# Nanobody variants against a Bacteroidota phosphoribosylpyrophosphate synthetase

The site on this Bacteroidota phosphoribosylpyrophosphate synthetase posed a problem of mixed chemistry. Hydrophobic side chains lay among aspartates, serines and exposed backbone, so a binder had to cover nonpolar surface without leaving buried polar groups unpaired.

Target sequence, possibly one domain of the protein: MVQYNDMVQALKDLRQRGYSMDFSLLPDCLYCASRSLKLKPEDFTVTETHRFESLDSSPDNNAVIYAISSNDSKNKGVLVDAYGTYAEEMTHEMAKKLSAT

Starting nanobody: QVQLQESGGGLVQAGGSLRLSCTTSGFIADIPVLSWFRQAPGEEREFVGEIDTIGDKTRYADSVKGRFTISRDNAKNTFYLQMNSLKTEDTAVYYCARNLAVRLGVTGLRFYMPWGQGTQVTVSS

Predicted structure:
């Protein structure tokens, strides 16, 4: 299991390992604008979860990086969750999928 | 790896106008949210405004609202900051930055990467 001390190193390493797409969160799916690709909860797996806390311990500085692989293994990318507060912006199925280990 | 480069800075009289450009090395669709910041000497970087191209929305700091406008040109892979009615307090190095969380209103600077190298805007009285 790989551990990272900062977001910059995590994003660089994940990209080198093939997680090159940048996903945005929609309420019911992940979306990659450059590929016009939507992944519903049943279409992807969270392969890694990396949490980062700021030195000042403020919740506003916390981050989560999810490494995402489509289930056909053809599309790999990252989702960056600022503050860890996306739950209010997603369906139950999306929230359950991103919280699973 | 996406790179950002600002251009269009310079010296302008108060009350004047200036348009900055932020050109991407990659396809513009890979930057669905782009933010502008500025930094005066000895100060922290200050949010100026941002554009969410997925939702077709913009947001601005109160200090520039009504005077600055953000737009994009997909064919040129370029974002623009149009600055009108410039004031001496607008003097700063201006930066564009990609928003990693891909949403408006993210305040932590750690969520912005990469940054451009900056372009100096100087507003004389």
């Amino acid at each position: 299991m790989v551990q990272y001390n900062d977001m910059v190193q995590a994003l660089k390493d994940l990209r080198q390992r093939g997680y090159s797409m940048d996903f945005s969160l929609l309420p019911d799916c992940l979306y990659c604008a450059s590929r016009s690709l939507k992944l519903k909860p049943e279409d992807f797996t969270v392969t890694e979860t990396h949490r980062f806390e700021s030195l000042d311990s403020s919740p506003d500085n916390n981050a989560v990086i999810y490494a995402i692989s489509s289930n056909d293994s053809k599309n790999k990318g990252v989702l960056v969750d600022a503050y860890g507060t996306y739950a209010e912006e997603m369906t139950h199925e999306m929230a359950k999928k991103l919280s699973a280990t | 790896q996406v790179q950002l480069q600002e251009s269009g800075g310079g010296l302008v009289q108060a009350g004047g106008s200036l348009r900055l450009s932020c050109t991407t090395s990659g396809f513009i669709a890979d930057i669905p949210v782009l933010s502008w910041f500025r930094q005066a000497p000895g100060e922290e970087r200050e949010f100026v405004g941002e554009i969410d191209t997925i939702g077709d929305k913009t947001r601005y700091a109160d200090s520039v609202k009504g005077r600055f406008t953000i737009s994009r040109d997909n064919a040129k892979n370029t974002f623009y900051l149009q600055m009108n009615s410039l004031k001496t307090e607008d003097t700063a190095v201006y930066y564009c930055a990609r928003n990693l969380a891909v949403r408006l209103g993210v305040t932590g600077l750690r969520f912005y990467m990469p940054w451009g190298q900056g372009t100096q805007v100087t507003v004389s009285s």

Residues are numbered sequentially along each chain, not by an antibody scheme. All structures and outcomes here were predicted rather than measured, and real binding may differ.

At the start, the binder's CDR3 supplied most of the interface, reaching target M7, V8, D22, S24, N61, A63, V80, A82 and Y83. CDR1 met target S34, and CDR2 met target Y31. Each step altered the reference, meaning the best design up to that point.

Step 1. The CDR3 mutations L100Y, R103A and T107P together ranked worse than the starting design and were dropped. Binder L100 had rested against target V80, while R103 and T107 had hydrogen-bonded to the target's A82 backbone and Y83, respectively. The variant could not be placed reliably. Added bulk or lost hydrogen-bond donors may have hurt, but no single mutation could be blamed.

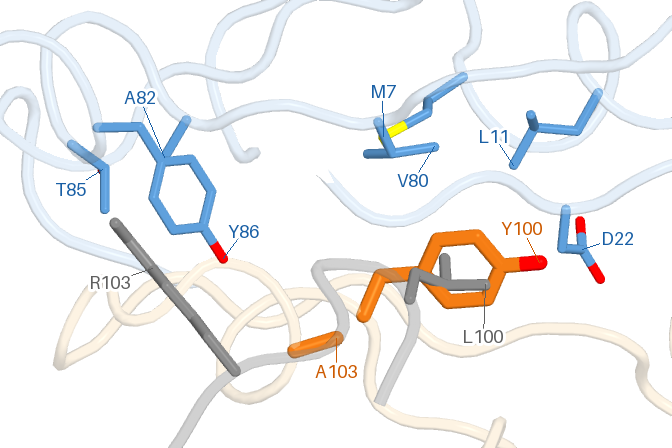
R103A and L100Y near target V80 and A82, with old side chains gray, new ones orange and target residues blue. Throughout, dashed lines are the polar contacts of just the one model drawn; a bond that most other predictions lack is treated as absent in the text.

Step 2. G55R in CDR2 scored above the reference and was carried forward. The glycine had made no lasting contact, whereas arginine hydrogen-bonded to target S24 and the backbone of target L25. Its length and multiple donors probably let CDR2 reach polar groups on this strand.

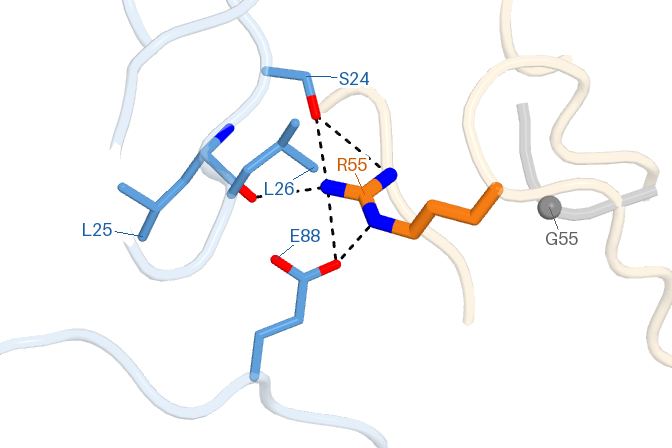
G55R beside target S24, L25, L26 and E88.

Step 3. R103L in CDR3 ranked far worse, and the reference stood. Arginine had only grazed target A82 and Y86 in that reference, yet with leucine the complex had no dependable predicted arrangement. Such light contacts did not explain the size of the loss.

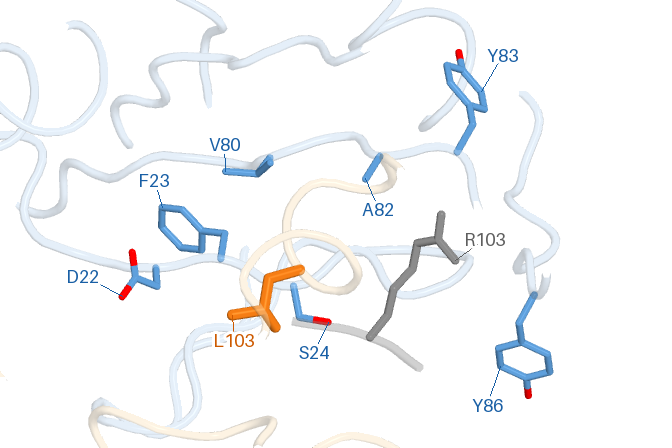
R103L overlaid on the earlier design's pose, near target D22, A82 and Y86.

Step 4. R98K in CDR3 outperformed the reference in silico and was kept. Both side chains formed a salt bridge with target D22, but arginine had also sat close to the positive charge of target R15. Lysine seemingly preserved the attraction while easing that repulsion.

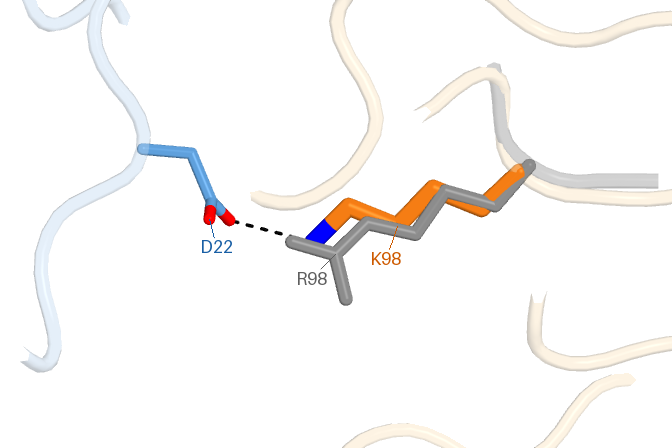
R98K with target D22.

Step 5. Combining A29Q, R55L and V102N gave a better-ranked design, which became the reference. In CDR3, valine had lain against target S24 and bonded to it through the main chain. Asparagine kept the packing and hydrogen-bonded to the target's D22 and F23 backbone, a plausible match for this polar patch. Binder Q29 touched target S34 as alanine had, while L55 gave up arginine's bonds to target S24 and L25 and a salt bridge to target E88. Binder R103 also gained contacts with target T85 and Y86. The individual contributions were not separated.

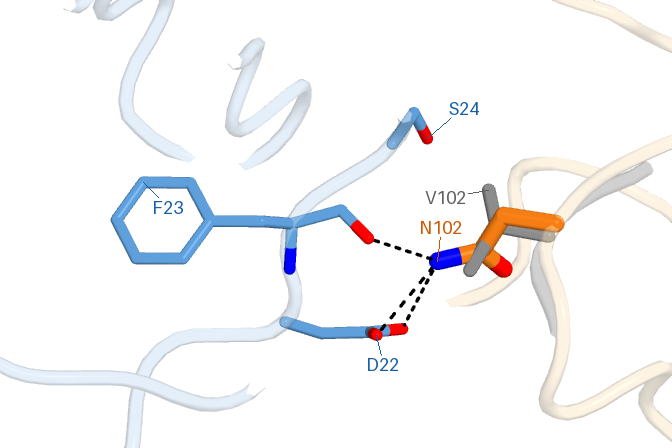
V102N against target D22, F23 and S24.

Step 6. I54D in CDR2 scored far below the reference and was discarded. Isoleucine had nestled against target Y31 and A33, which aspartate scarcely reached. A carboxylate probably made a poor partner for an aromatic ring and a methyl group. CDR3 also lost contacts with target D60, N61 and T85, although it gained one with target L11.

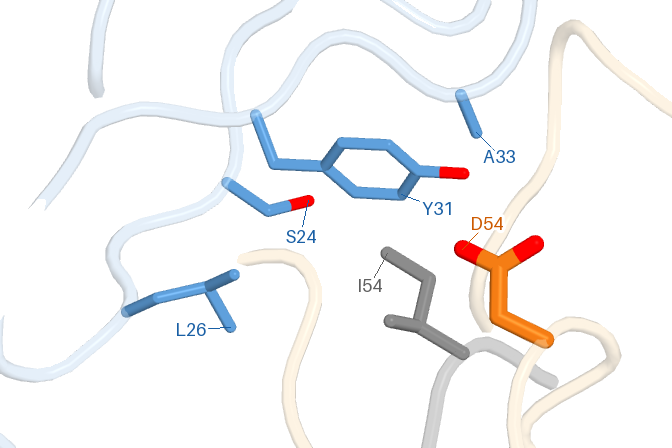
I54D near target Y31 and A33.

Step 7. The pair I54L and L109P underperformed in silico, so neither was kept. Leucine at binder position 54 held target Y31 but not A33, suggesting that shape mattered as well as hydrophobicity. In CDR3, proline lost a faint contact with target N61, and hydrogen bonds to target D60 and T85 disappeared. Either mutation could have been responsible.

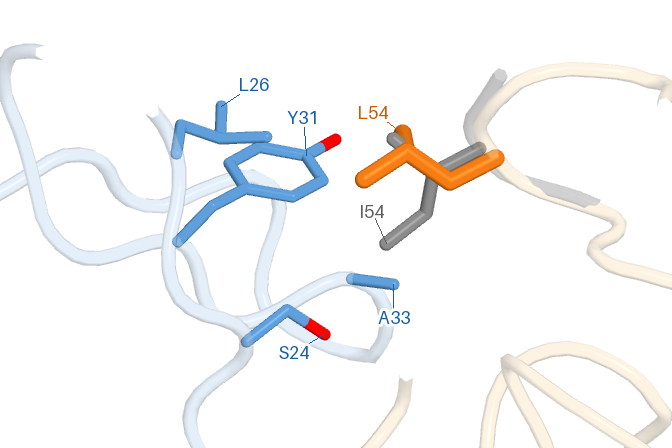
I54L beside target L26, Y31 and A33.

Step 8. With Q29A, A101G and G108S, the design ranked worse and was set aside. Binder A29 touched target A33 as well as S34, G101 retained a backbone bond to target Y86, and S108 gained a hydrogen bond to target N61. Binder T107 lost its bond to target D60. These contacts did not clearly explain the decline, though altered CDR3 flexibility may have contributed.

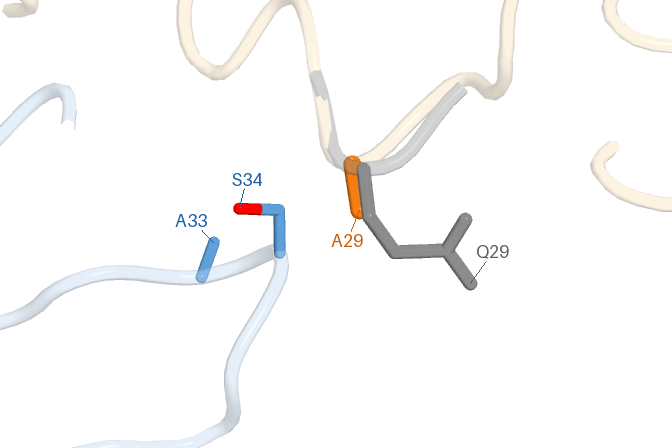
Q29A with target A33 and S34.

Step 9. L55R with L100I scored above the reference, and both were carried forward. The restored arginine again hydrogen-bonded to the backbone of target L25. Binder L100 had only brushed target M7, L11, D22 and V80, whereas isoleucine, which branches closer to the backbone, settled against V80. Binder N102 also gained a bond to target S24. Step 2 supported a role for arginine, but the share due to each mutation remained unknown.

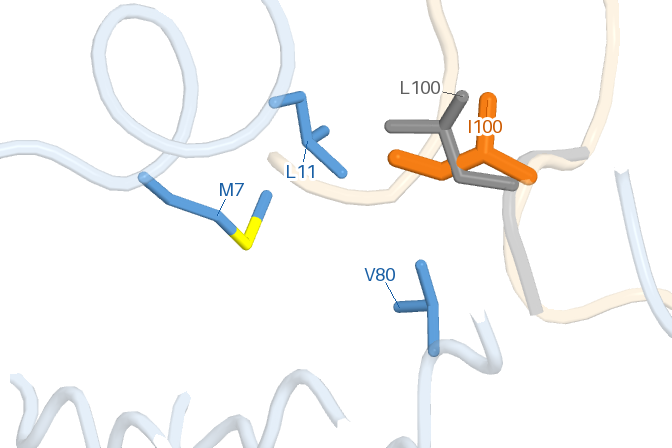
L100I among target M7, L11 and V80.

Step 10. I54V ranked about level with the reference, which stayed in place. Valine kept the contact with target Y31 but lost A33, and binder N102 lost its bond to target S24. Touching target A33 therefore seemed dispensable when a β-branched hydrophobic residue still covered the tyrosine.

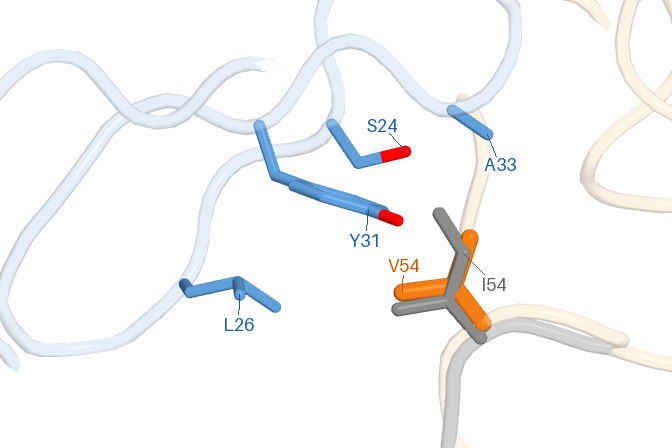
I54V next to target Y31 and A33.

Step 11. P32H in CDR1 and T107N in CDR3 left the ranking essentially unchanged and were not adopted. Proline had skimmed target D22 and S24. Histidine lay against target F23, C32 and A33, hydrogen-bonding to the target's S24 and A33 backbone. Those gains may have been offset, since binder N102 lost its bonds to target D22 and S24, and N107 touched target D60 without threonine's hydrogen bond.

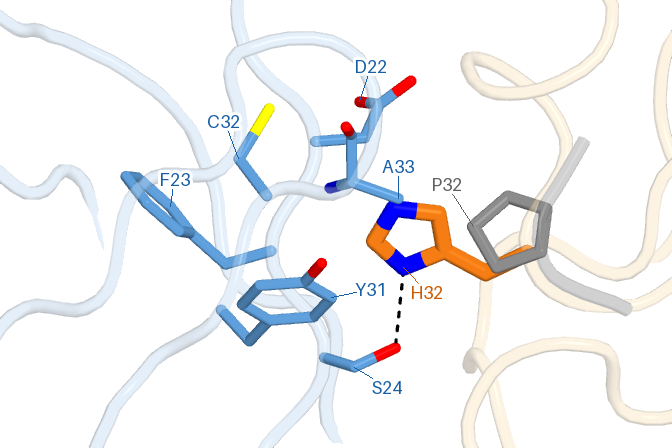
P32H among target F23, S24, C32 and A33.

Step 12. N102K scored below the reference and was rejected. Lysine formed a salt bridge with target D22 and kept the bond to the target's F23 backbone, but lacked asparagine's bond to target S24. Binder R103 also lost its bond to target T85. Charge pairing apparently did not make up for a compact side chain with several hydrogen-bond partners.

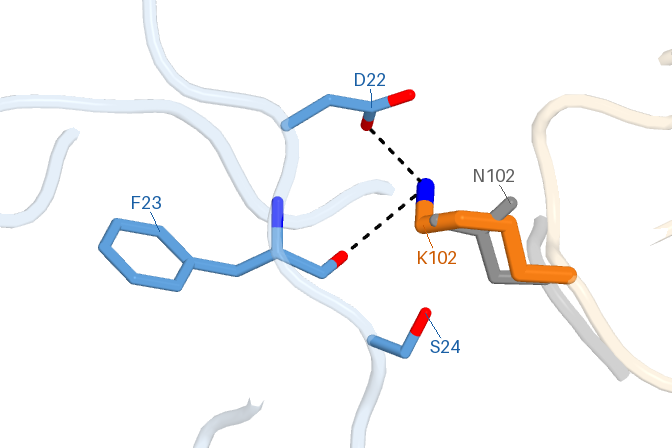
N102K facing target D22, F23 and S24.

Step 13. Q29L in CDR1 scored on a par with the reference, so glutamine remained. Leucine touched target A33 in addition to S34, and binder F27 and D30 picked up contacts with target S34. The extra contacts brought no evident advantage.

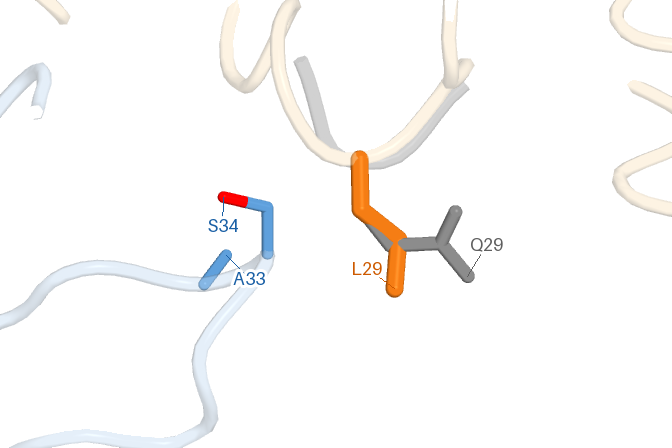
Q29L beside target A33 and S34.

Step 14. Q29S, T107I and R110A together ranked about the same as the reference and were not retained. Binder S29 added contact with target A33, and I107 replaced a hydrogen bond to target D60 with packing. Binder R110 had lain along target M7 and N61 and bonded to the latter's backbone, while alanine hardly reached M7. That arginine thus appeared replaceable, at least in this combination.

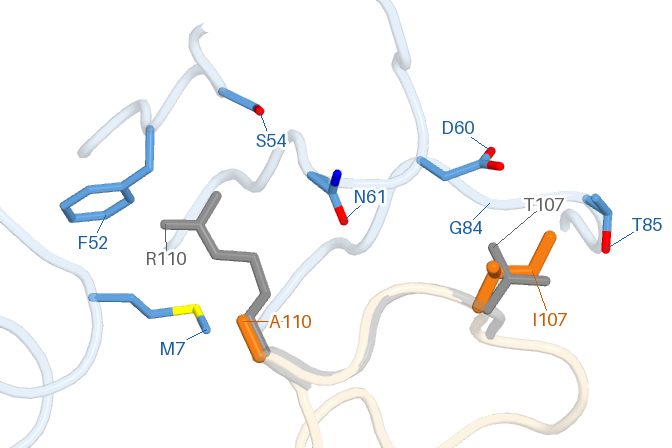
R110A and T107I near target M7, D60 and N61.

Step 15. The variant carrying R55L, A101F and R110N underperformed by a wide margin in silico and was dropped. Binder L55 and N110 kept none of the arginines' steady contacts. Phenylalanine pressed against target A63, V80, D81 and A82, where alanine had made only glancing contact, while binder N102, R103 and V106 each lost an interaction. The ring may have displaced CDR3, but its effect could not be separated from the loss of both arginines.

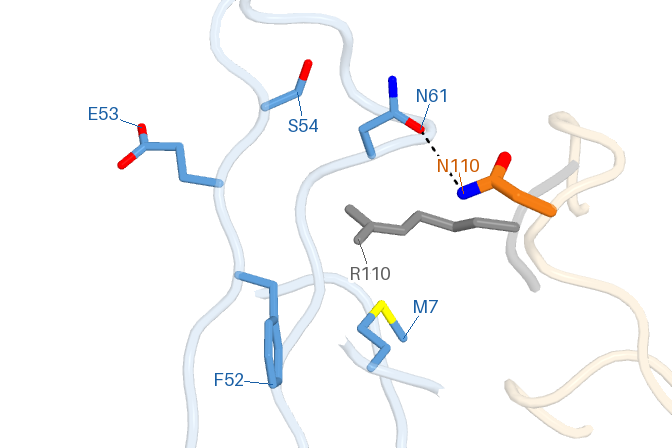
R110N near target M7, F52 and N61.

Step 16. T107P made no appreciable difference to the ranking, and threonine stayed. Proline rested against target D60 instead of hydrogen-bonding to it, and binder R103 lost its bond to target T85. This tolerance hinted that the other mutations had caused the decline in step 1, although the reference had since changed.

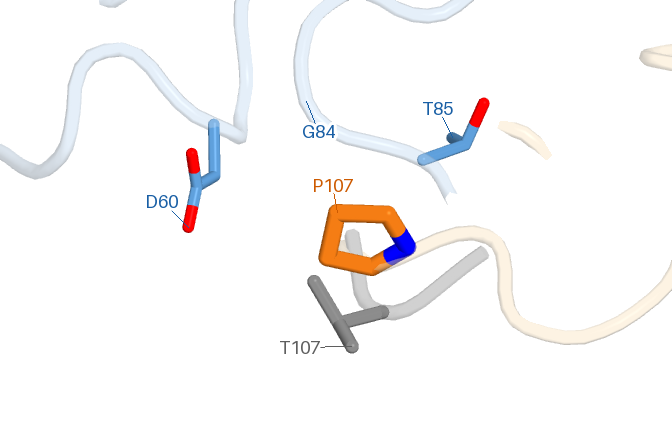
T107P with target D60, G84 and T85.

Step 17. Q29A, R55L and N102Q ranked worse as a set, leaving the reference unchanged. Binder A29 still touched target S34, but L55 lost the bond to target L25. Binder Q102 bonded to the target's S24 and F23 backbone while merely touching D22, and other CDR3 contacts with target M7, V80 and T85 were lost. The longer amide, the missing arginine or both may have been costly.

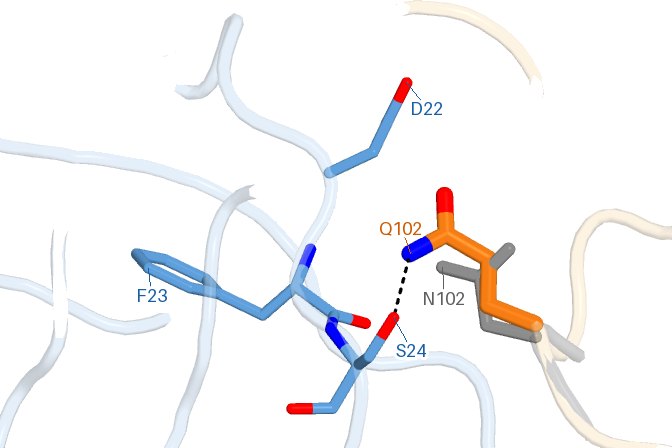
N102Q beside target D22, F23 and S24.

Step 18. I54L, R55K and R110K together scored below the reference and were not kept. Binder K110 reproduced arginine's contacts with target M7 and N61, whereas K55 lost the bond to target L25, and L54 touched target Y31 without A33. The CDR2 mutations were therefore the likelier cause, even though each conserved its chemical class.

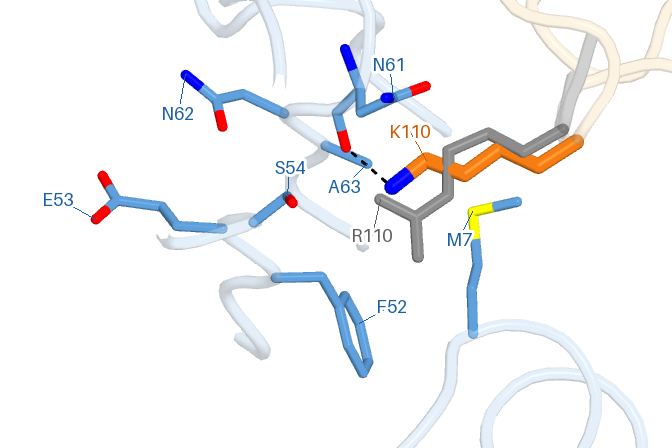
R110K among target M7, F52, N61 and A63.

Step 19. N102H roughly tied with the reference, which was retained. Histidine hydrogen-bonded to the target's S24 and F23 backbone but only packed against D22, and binder R103 lost its bond to target T85. A compact polar ring seemed able to stand in for the amide without a hydrogen bond to the aspartate.

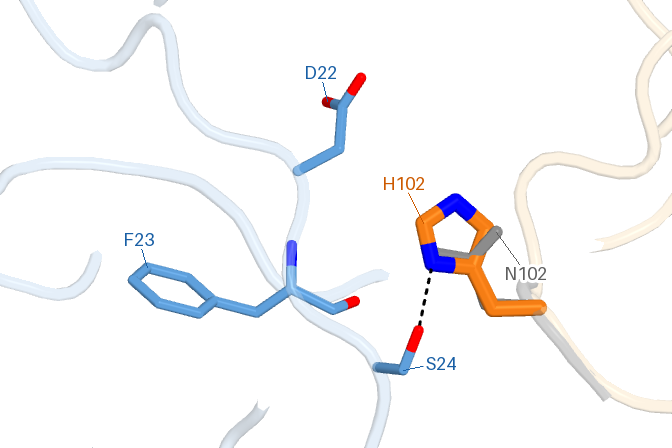
N102H with target D22, F23 and S24.

The best design overall came from step 9. It carried A29Q, G55R, R98K, L100I and V102N, ranked far better than the start, and had a confidently predicted interface.

Final sequence: QVQLQESGGGLVQAGGSLRLSCTTSGFIQDIPVLSWFRQAPGEEREFVGEIDTIRDKTRYADSVKGRFTISRDNAKNTFYLQMNSLKTEDTAVYYCAKNIANRLGVTGLRFYMPWGQGTQVTVSS

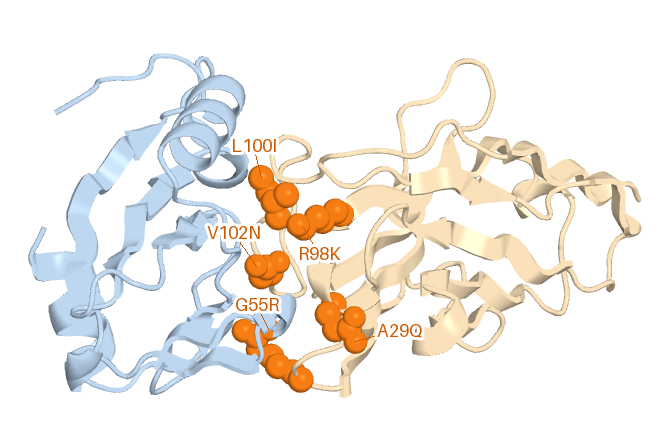
The whole final complex, with the target pale blue, the binder pale orange and side chains that differ from the start as orange spheres.

The predictions favored a binder whose CDR3 served both kinds of surface. On the nonpolar side, binder I100, V106, F111 and M113 covered target M7, V8, A63, V80 and A82, although V106, F111 and M113 were never varied. On the polar side, they favored lysine at binder position 98, paired with target D22, and asparagine or histidine at 102, bonded to the target's S24 and F23 backbone. Binder R103 was best left in place. In CDR2, the preferred residues were isoleucine or valine at 54, against target Y31, and arginine at 55, reaching the backbone of target L25.

Binder positions 29 and 107 tolerated varied side chains, and extra contacts alone did not ensure a better rank. The clearest things to avoid in the binder were aspartate at 54 and leucine at 103, followed by lysine at 102. Aromatic residues at 100 or 101 and leucine at 54 also accompanied poorer predictions, but were tested only alongside other mutations.